# Mutating a minibinder against a DUF305 domain-containing protein

The target is a DUF305 domain-containing protein from Actinomycetota.

Target sequence: MISPSSFRQLLVLVLAAASISACTAETPERAKVNVVQPGAPGQGSKVLLADEVPSSDGREYTDADVRFMQGMIRHHSQALRMTALVAGRSESKDLPRFAKRIEISQQDEIDQMVRWLRARLQQVPSVGSGAGHDHGGGELMPGMLSEEQFAELEQAKGAPFDRLFYEYMIQHHLGALTMVERLFGDGGGEESEINQFVAHVDADQRIEIDRMRTLLAEQ

Starting binder: MMDELFEEFLDLIAEKLGDESDLADPEDRAFALRRLAIQRPRLDPGPGITFRDVVEEPGMKEKMREMLGLSEEEYERLVDEFEEMERRR

Backbone model:
Amino acid sequence: MISPSSFRQLLVLVLAAASISACTAETPERAKVNVVQPGAPGQGSKVLLADEVPSSDGREYTDADVRFMQGMIRHHSQALRMTALVAGRSESKDLPRFAKRIEISQQDEIDQMVRWLRARLQQVPSVGSGAGHDHGGGELMPGMLSEEQFAELEQAKGAPFDRLFYEYMIQHHLGALTMVERLFGDGGGEESEINQFVAHVDADQRIEIDRMRTLLAEQ
Amino acid sequence: MMDELFEEFLDLIAEKLGDESDLADPEDRAFALRRLAIQRPRLDPGPGITFRDVVEEPGMKEKMREMLGLSEEEYERLVDEFEEMERRR
Repeated sequence: MISPSSFRQLLVLVLAAASISACTAETPERAKVNVVQPGAPGQGSKVLLADEVPSSDGREYTDADVRFMQGMIRHHSQALRMTALVAGRSESKDLPRFAKRIEISQQDEIDQMVRWLRARLQQVPSVGSGAGHDHGGGELMPGMLSEEQFAELEQAKGAPFDRLFYEYMIQHHLGALTMVERLFGDGGGEESEINQFVAHVDADQRIEIDRMRTLLAEQ
Repeated sequence: MMDELFEEFLDLIAEKLGDESDLADPEDRAFALRRLAIQRPRLDPGPGITFRDVVEEPGMKEKMREMLGLSEEEYERLVDEFEEMERRR
């Protein structure tokens, strides 16, 4: 009867609905919007290009950083769809407690990625549109569950569900680590906020993988 | 240090909730501490941020309540009790 996670789900739904329906759908692609900076007293206003807005430490973010943040939001959204399956399917004590931690950390990371993109006037993917399906690309992002894999997970219950959950969530987490590796290989990850963020994501993903491997072995 | 305040705050909560709480599990405690520690630099890297600013930030409050199984009223009462204890030191 106690459902703290209900508040979290409601807040996400409200935010997503308000953002999506606002309808700048007719002019959504303003990625290169100039920003007017008010001048100091005695100086006129300045017009800044969107990519001229400096970071806090003076390093510039890159297009690779933007694509990474957008992709990782969608990647994490599938993990949240997976954790939402746990109630009613798992009969163990361990998986629901572990899945609650993943849900909290992954949502927090999504919120940080959304803030990072908005601060830089970049498009934020719809959480709902990325939550169960890869769109537009034809290839899944690393570690994403295919439609077949997700359906298999949805249909499982009890110990078979727990085993599939751990196996697929490990696959999913390893995919996130691959995306971090590719970010650095593409010359991204140098802006200070994303650099710190990906270090935290990498560490959390590895901790969670190690825990899932332990729990899976105990099945 | 603020990290020590987080640990003492979680210790107070664990004392009040007892062995059946999520904080009796070392993994849940470590997880809660990591969430609090990550949140602090996000809010304000300067010297002006307080313990209450961190734990009462709406997103953090919701996360802590979910992690700990606490109602909003229970959480607020524990924050108030913790600060009262700190004032008496």

Every structure and every effect on binding described here comes from computation, not experiment.

## Round 1: p.Arg35Asp and p.Ile38Met

The starting binder is our first parent, the design to beat. It has no reliable placement on the target, so its contacts are unknown. These mutations reverse a charge in its second helix and replace a branched side chain with a flexible one.

Predicted recognition of the target is poorer. The variant cannot be placed reliably either, leaving the cause open.

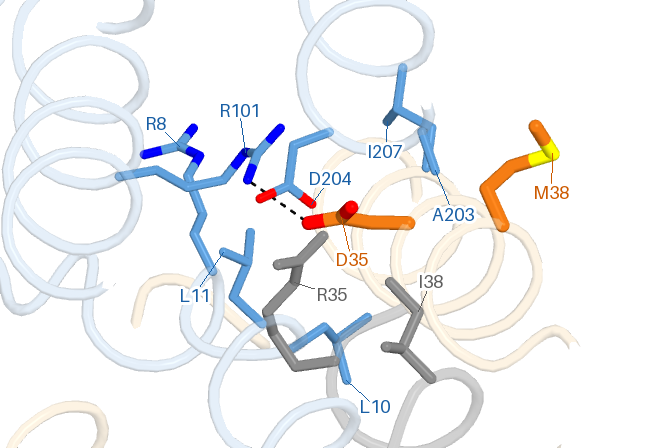
Binder p.Arg35Asp and p.Ile38Met with target residues including Arg101, Asp204 and Ile207; old side chains are gray, new ones orange and target residues blue. Only one of the repeated predictions is pictured each time, with dashes for its possible hydrogen bonds; the discussion ignores those that don't recur across predictions.

## Round 2: p.Glu27Pro and p.Phe31Ile

In helix 2, proline replaces an acid and isoleucine replaces an aromatic residue. With both present, the binder's hold is expected to loosen. Proline may strain the helix, or the lost side chains may matter.

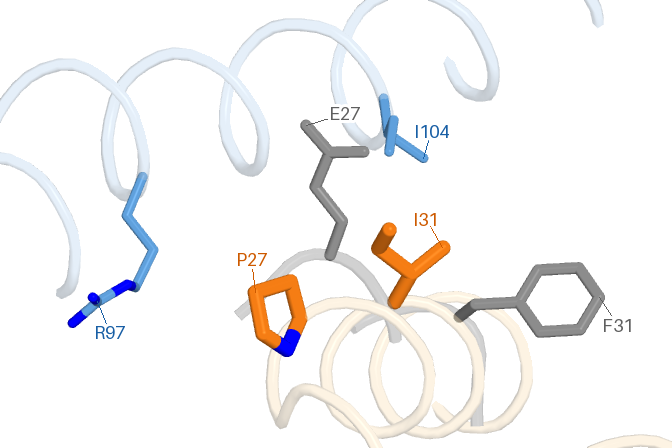
Binder p.Glu27Pro and p.Phe31Ile with target Arg97 and Ile104.

## Round 3: p.Arg35Tyr and p.Arg42Asp

Two helix 2 arginines give way to an aromatic residue and an acid. For predicted binding, this is a step backward. Both variants lacking Arg35 have fared worse, hinting that it is useful, though neither changes it alone.

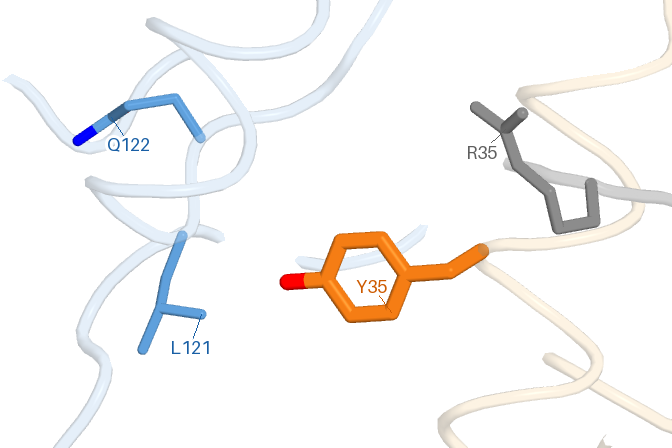
Binder p.Arg35Tyr with target Leu121 and Gln122.

## Round 4: p.Glu27Leu and p.Asp28Glu

One helix 2 acid turns hydrophobic, while its neighbor grows by a carbon. The pair decreases modelled affinity. The charge or reach of these acids may matter, but there are no dependable contacts to check.

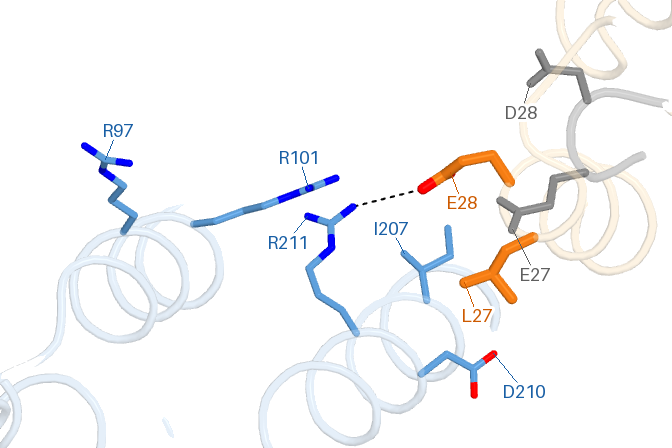
Binder p.Glu27Leu and p.Asp28Glu with target residues including Arg97, Arg101 and Arg211.

## Round 5: p.Arg34Glu

A single helix 2 charge flips from positive to negative. The variant is predicted to associate less readily than the parent, perhaps because the target favors a positive partner here.

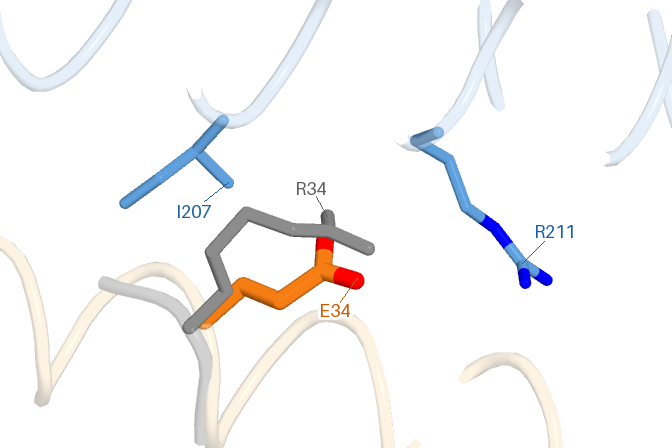
Binder p.Arg34Glu with target Ile207 and Arg211.

## Round 6: p.Glu62Tyr and p.Met67Asp

In the binder's fourth helix, an acid becomes aromatic and a hydrophobic residue becomes acidic. Computed recognition is poorer. Without a trustworthy pose, contacts cannot explain the loss.

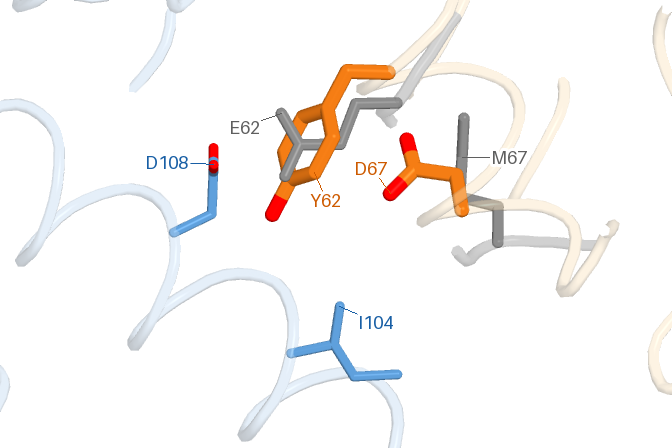
Binder p.Glu62Tyr and p.Met67Asp with target Ile104 and Asp108.

## Round 7: p.Phe31Trp

This mutation enlarges an aromatic side chain on helix 2. With tryptophan present, the predicted hold loosens. Aromatic character alone seems insufficient, and phenylalanine's size and shape may count.

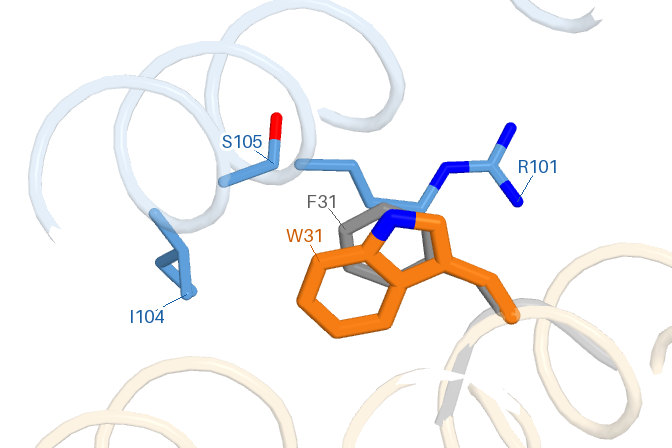
Binder p.Phe31Trp with target Arg101, Ile104 and Ser105.

## Round 8: p.Asp25Tyr and p.Glu62Leu

The binder trades two acids, one in a loop and one in helix 4, for uncharged residues. Modelled binding takes a step back. Lost negative charge could be responsible, at either site or both.

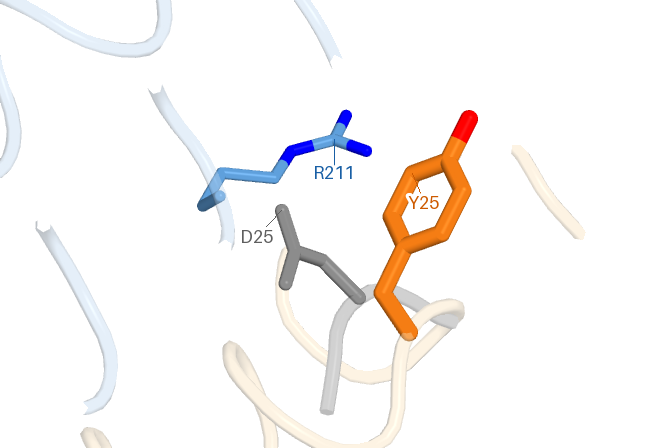
Binder p.Asp25Tyr with target Arg211.

## Round 9: p.Arg34Tyr

A neutral aromatic side chain replaces Arg34 in helix 2. The change decreases predicted affinity. Since glutamate also fares worse here, arginine's positive charge or long reach probably contributes.

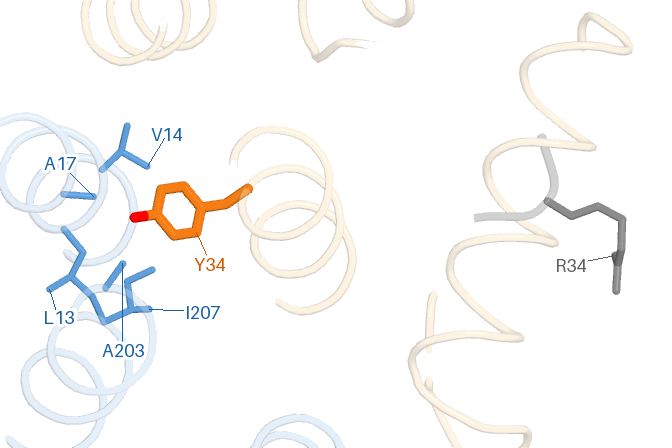
Binder p.Arg34Tyr with target residues including Ala203 and Ile207.

## Round 10: p.Asp28Gln and p.Phe31Glu

Helix 2 loses a negative charge at one position and gains one in place of its phenyl ring. The variant is expected to associate less readily, so the starting binder remains the parent. This again fits a preference for Phe31, although losing Asp28 could also contribute.

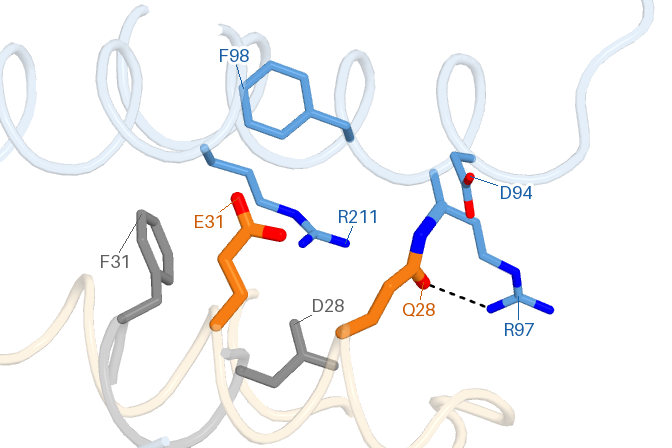
Binder p.Asp28Gln and p.Phe31Glu with target Asp94, Arg97, Phe98 and Arg211.

## Round 11: p.Asp22Pro and p.Gly46Ile

Two binder loop residues give way to ones that allow less backbone freedom. Predicted recognition is better, and this variant becomes the parent.

The binder now has a credible pose, yet Pro22 only grazes target Arg97, and Ile46 makes no consistent target contact. Stiffer loops might help position the binding surface, but direct contacts do not explain the gain, and neither mutation can take sole credit.

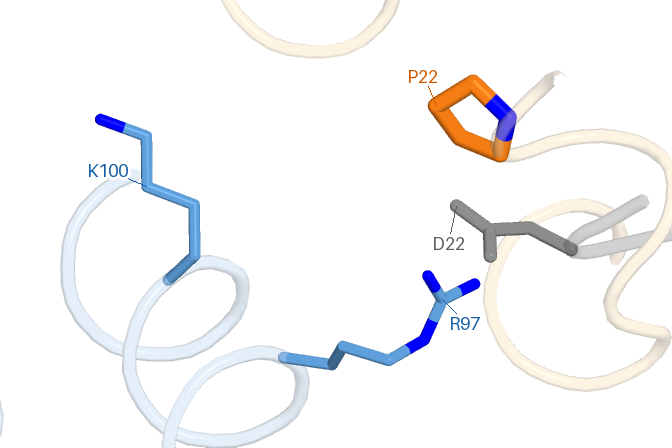
Binder p.Asp22Pro with target Arg97 and Lys100.

## Round 12: p.Asp28Leu and p.Arg35Glu

In the new parent's helix 2, Asp28 forms salt bridges, pairings of opposite charges, with target Arg97 and Arg101. Binder Arg35 pairs with target Asp204.

With both mutations present, the hold is predicted to loosen sharply, and the pose becomes uncertain. Leucine cannot form salt bridges, and Glu35 would likely repel target Asp204. Earlier replacements at these positions also altered charge or reach, and all came in poorer variants.

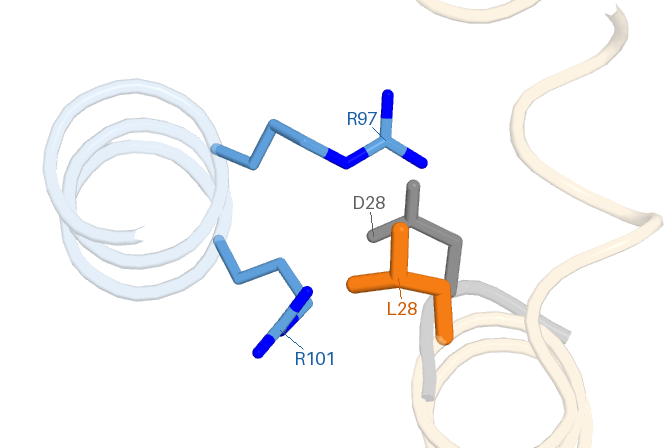
Binder p.Asp28Leu, overlaid on the parent's pose, with target Arg97 and Arg101.

## Round 13: p.Glu66Lys

Binder Glu66, in helix 4, rests against target Lys100 and forms a salt bridge with it, but also lies near the like-charged target Glu103.

For predicted binding, the reversal is neither a clear gain nor a loss, and the parent stays. In a different pose, Lys66 pairs with target Glu103, so one salt bridge may simply substitute for another.

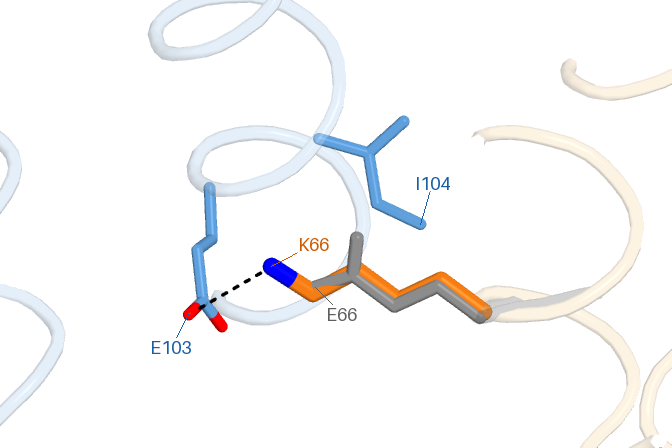
Binder p.Glu66Lys with target Glu103 and Ile104.

## Round 14: p.Asp44Ser and p.Pro45Tyr

Binder Asp44 ends helix 2 and Pro45 begins the following loop. Neither touches the target consistently.

Together, the mutations increase modelled affinity, and both are carried forward. The pose shifts, but Ser44 has no stable target partner and Tyr45 only brushes target Pro4. The benefit may be indirect, perhaps through a reshaped helix end.

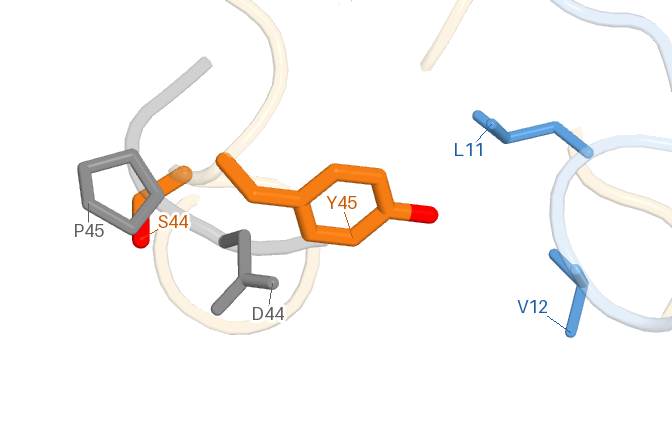
Binder p.Asp44Ser and p.Pro45Tyr with target Leu11 and Val12.

## Round 15: p.Lys63Asn

Binder Lys63, in helix 4, lies against target Ile104 and Asp108, forming a salt bridge with the latter.

The variant is predicted to associate about as readily as the parent and is not kept. In a shifted pose, Asn63 still touches target Ile104 but lacks the salt bridge, suggesting that this charge pair is dispensable.

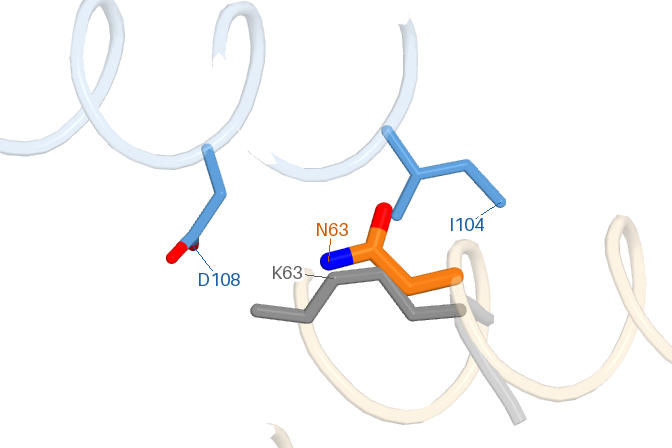
Binder p.Lys63Asn with target Ile104 and Asp108.

## Round 16: p.Pro41Asp

Binder Pro41, in helix 2, makes only glancing contact with target Gln196 and His200.

Predicted recognition is far better, and the variant becomes the parent. Asp41 makes a backbone hydrogen bond to target Gln196, and both packs against and hydrogen-bonds to target His200. The pose shifts, costing binder Arg42 its hydrogen bond to target Gln112. The new polar contacts probably outweigh that loss, and removing proline may also relax the helix.

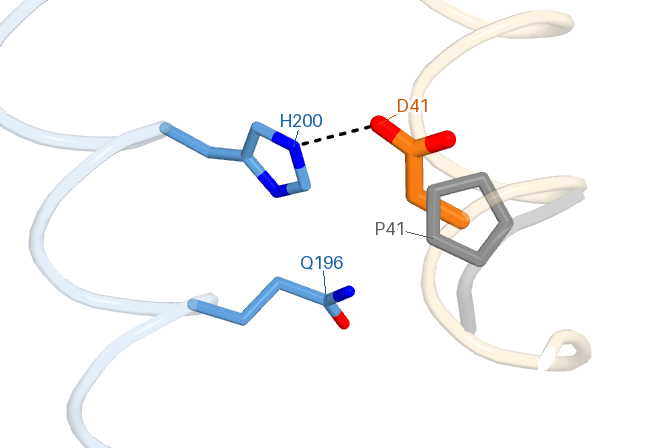
Binder p.Pro41Asp with target Gln196 and His200.

## Round 17: p.Glu27Asp and p.Phe31Gln

In helix 2, Glu27 forms salt bridges with target Arg101 and Arg211 and leans on the latter. Binder Phe31 nestles against target Arg101, Ile104 and Ser105.

With both mutations present, the hold is expected to loosen greatly, so the parent stays. No reliable pose remains. The shorter aspartate may not reach both arginines, and polar glutamine probably replaces the ring's packing poorly, though the two effects cannot be separated.

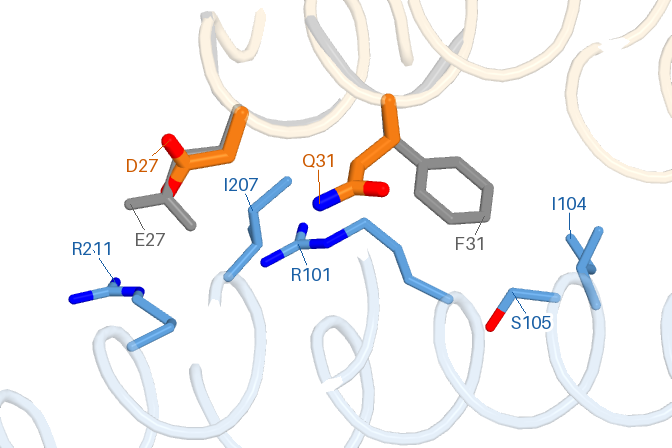
Binder p.Glu27Asp and p.Phe31Gln, overlaid on the parent's pose, with target Arg101, Ile104, Ser105, Ile207 and Arg211.

## What this target wants

The best design is the round 16 variant, carrying p.Asp22Pro, p.Pro41Asp, p.Asp44Ser, p.Pro45Tyr and p.Gly46Ile. Its predicted binding is far better than the starting binder's, and its interface is modelled with confidence.

Final binder: MMDELFEEFLDLIAEKLGDESPLADPEDRAFALRRLAIQRDRLSYIPGITFRDVVEEPGMKEKMREMLGLSEEEYERLVDEFEEMERRR

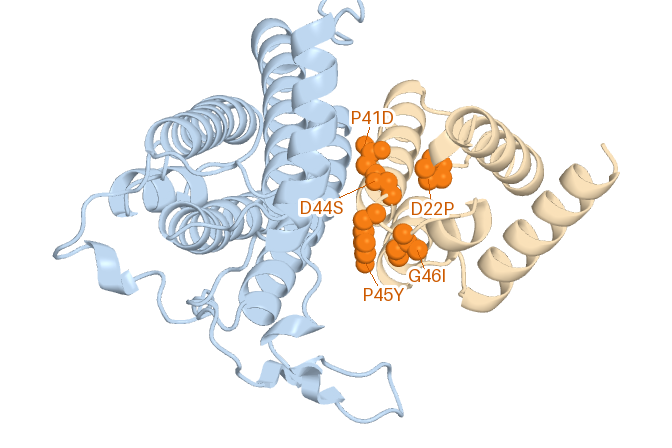
The final complex, with the target pale blue, the binder pale orange and the mutated side chains as orange spheres.

The predictions favor a binder whose second helix complements the charges on the target's helices. Binder Glu27 and Asp28, joined by Asp25 in the loop, supply acids for target Arg97, Arg101 and Arg211. Binder Arg34 and Arg35 supply positive charge for target Asp204, as binder Arg42 does for target Asp108.

They also favor phenylalanine at binder position 31, against the patch around target Ile104, and aspartate at position 41, hydrogen-bonding to target His200, on which binder Ile38 also rests. The paired changes at positions 22 and 46 and at 44 and 45 are worth keeping despite scant direct contact. Helix 4 positions 63 and 66 appear more tolerant.

The models argue against proline at position 41, tryptophan at 31 and replacing Arg34. They also disfavor removing, reversing or resizing the charged side chains at 27, 28 and 35, although that evidence comes entirely from paired mutations.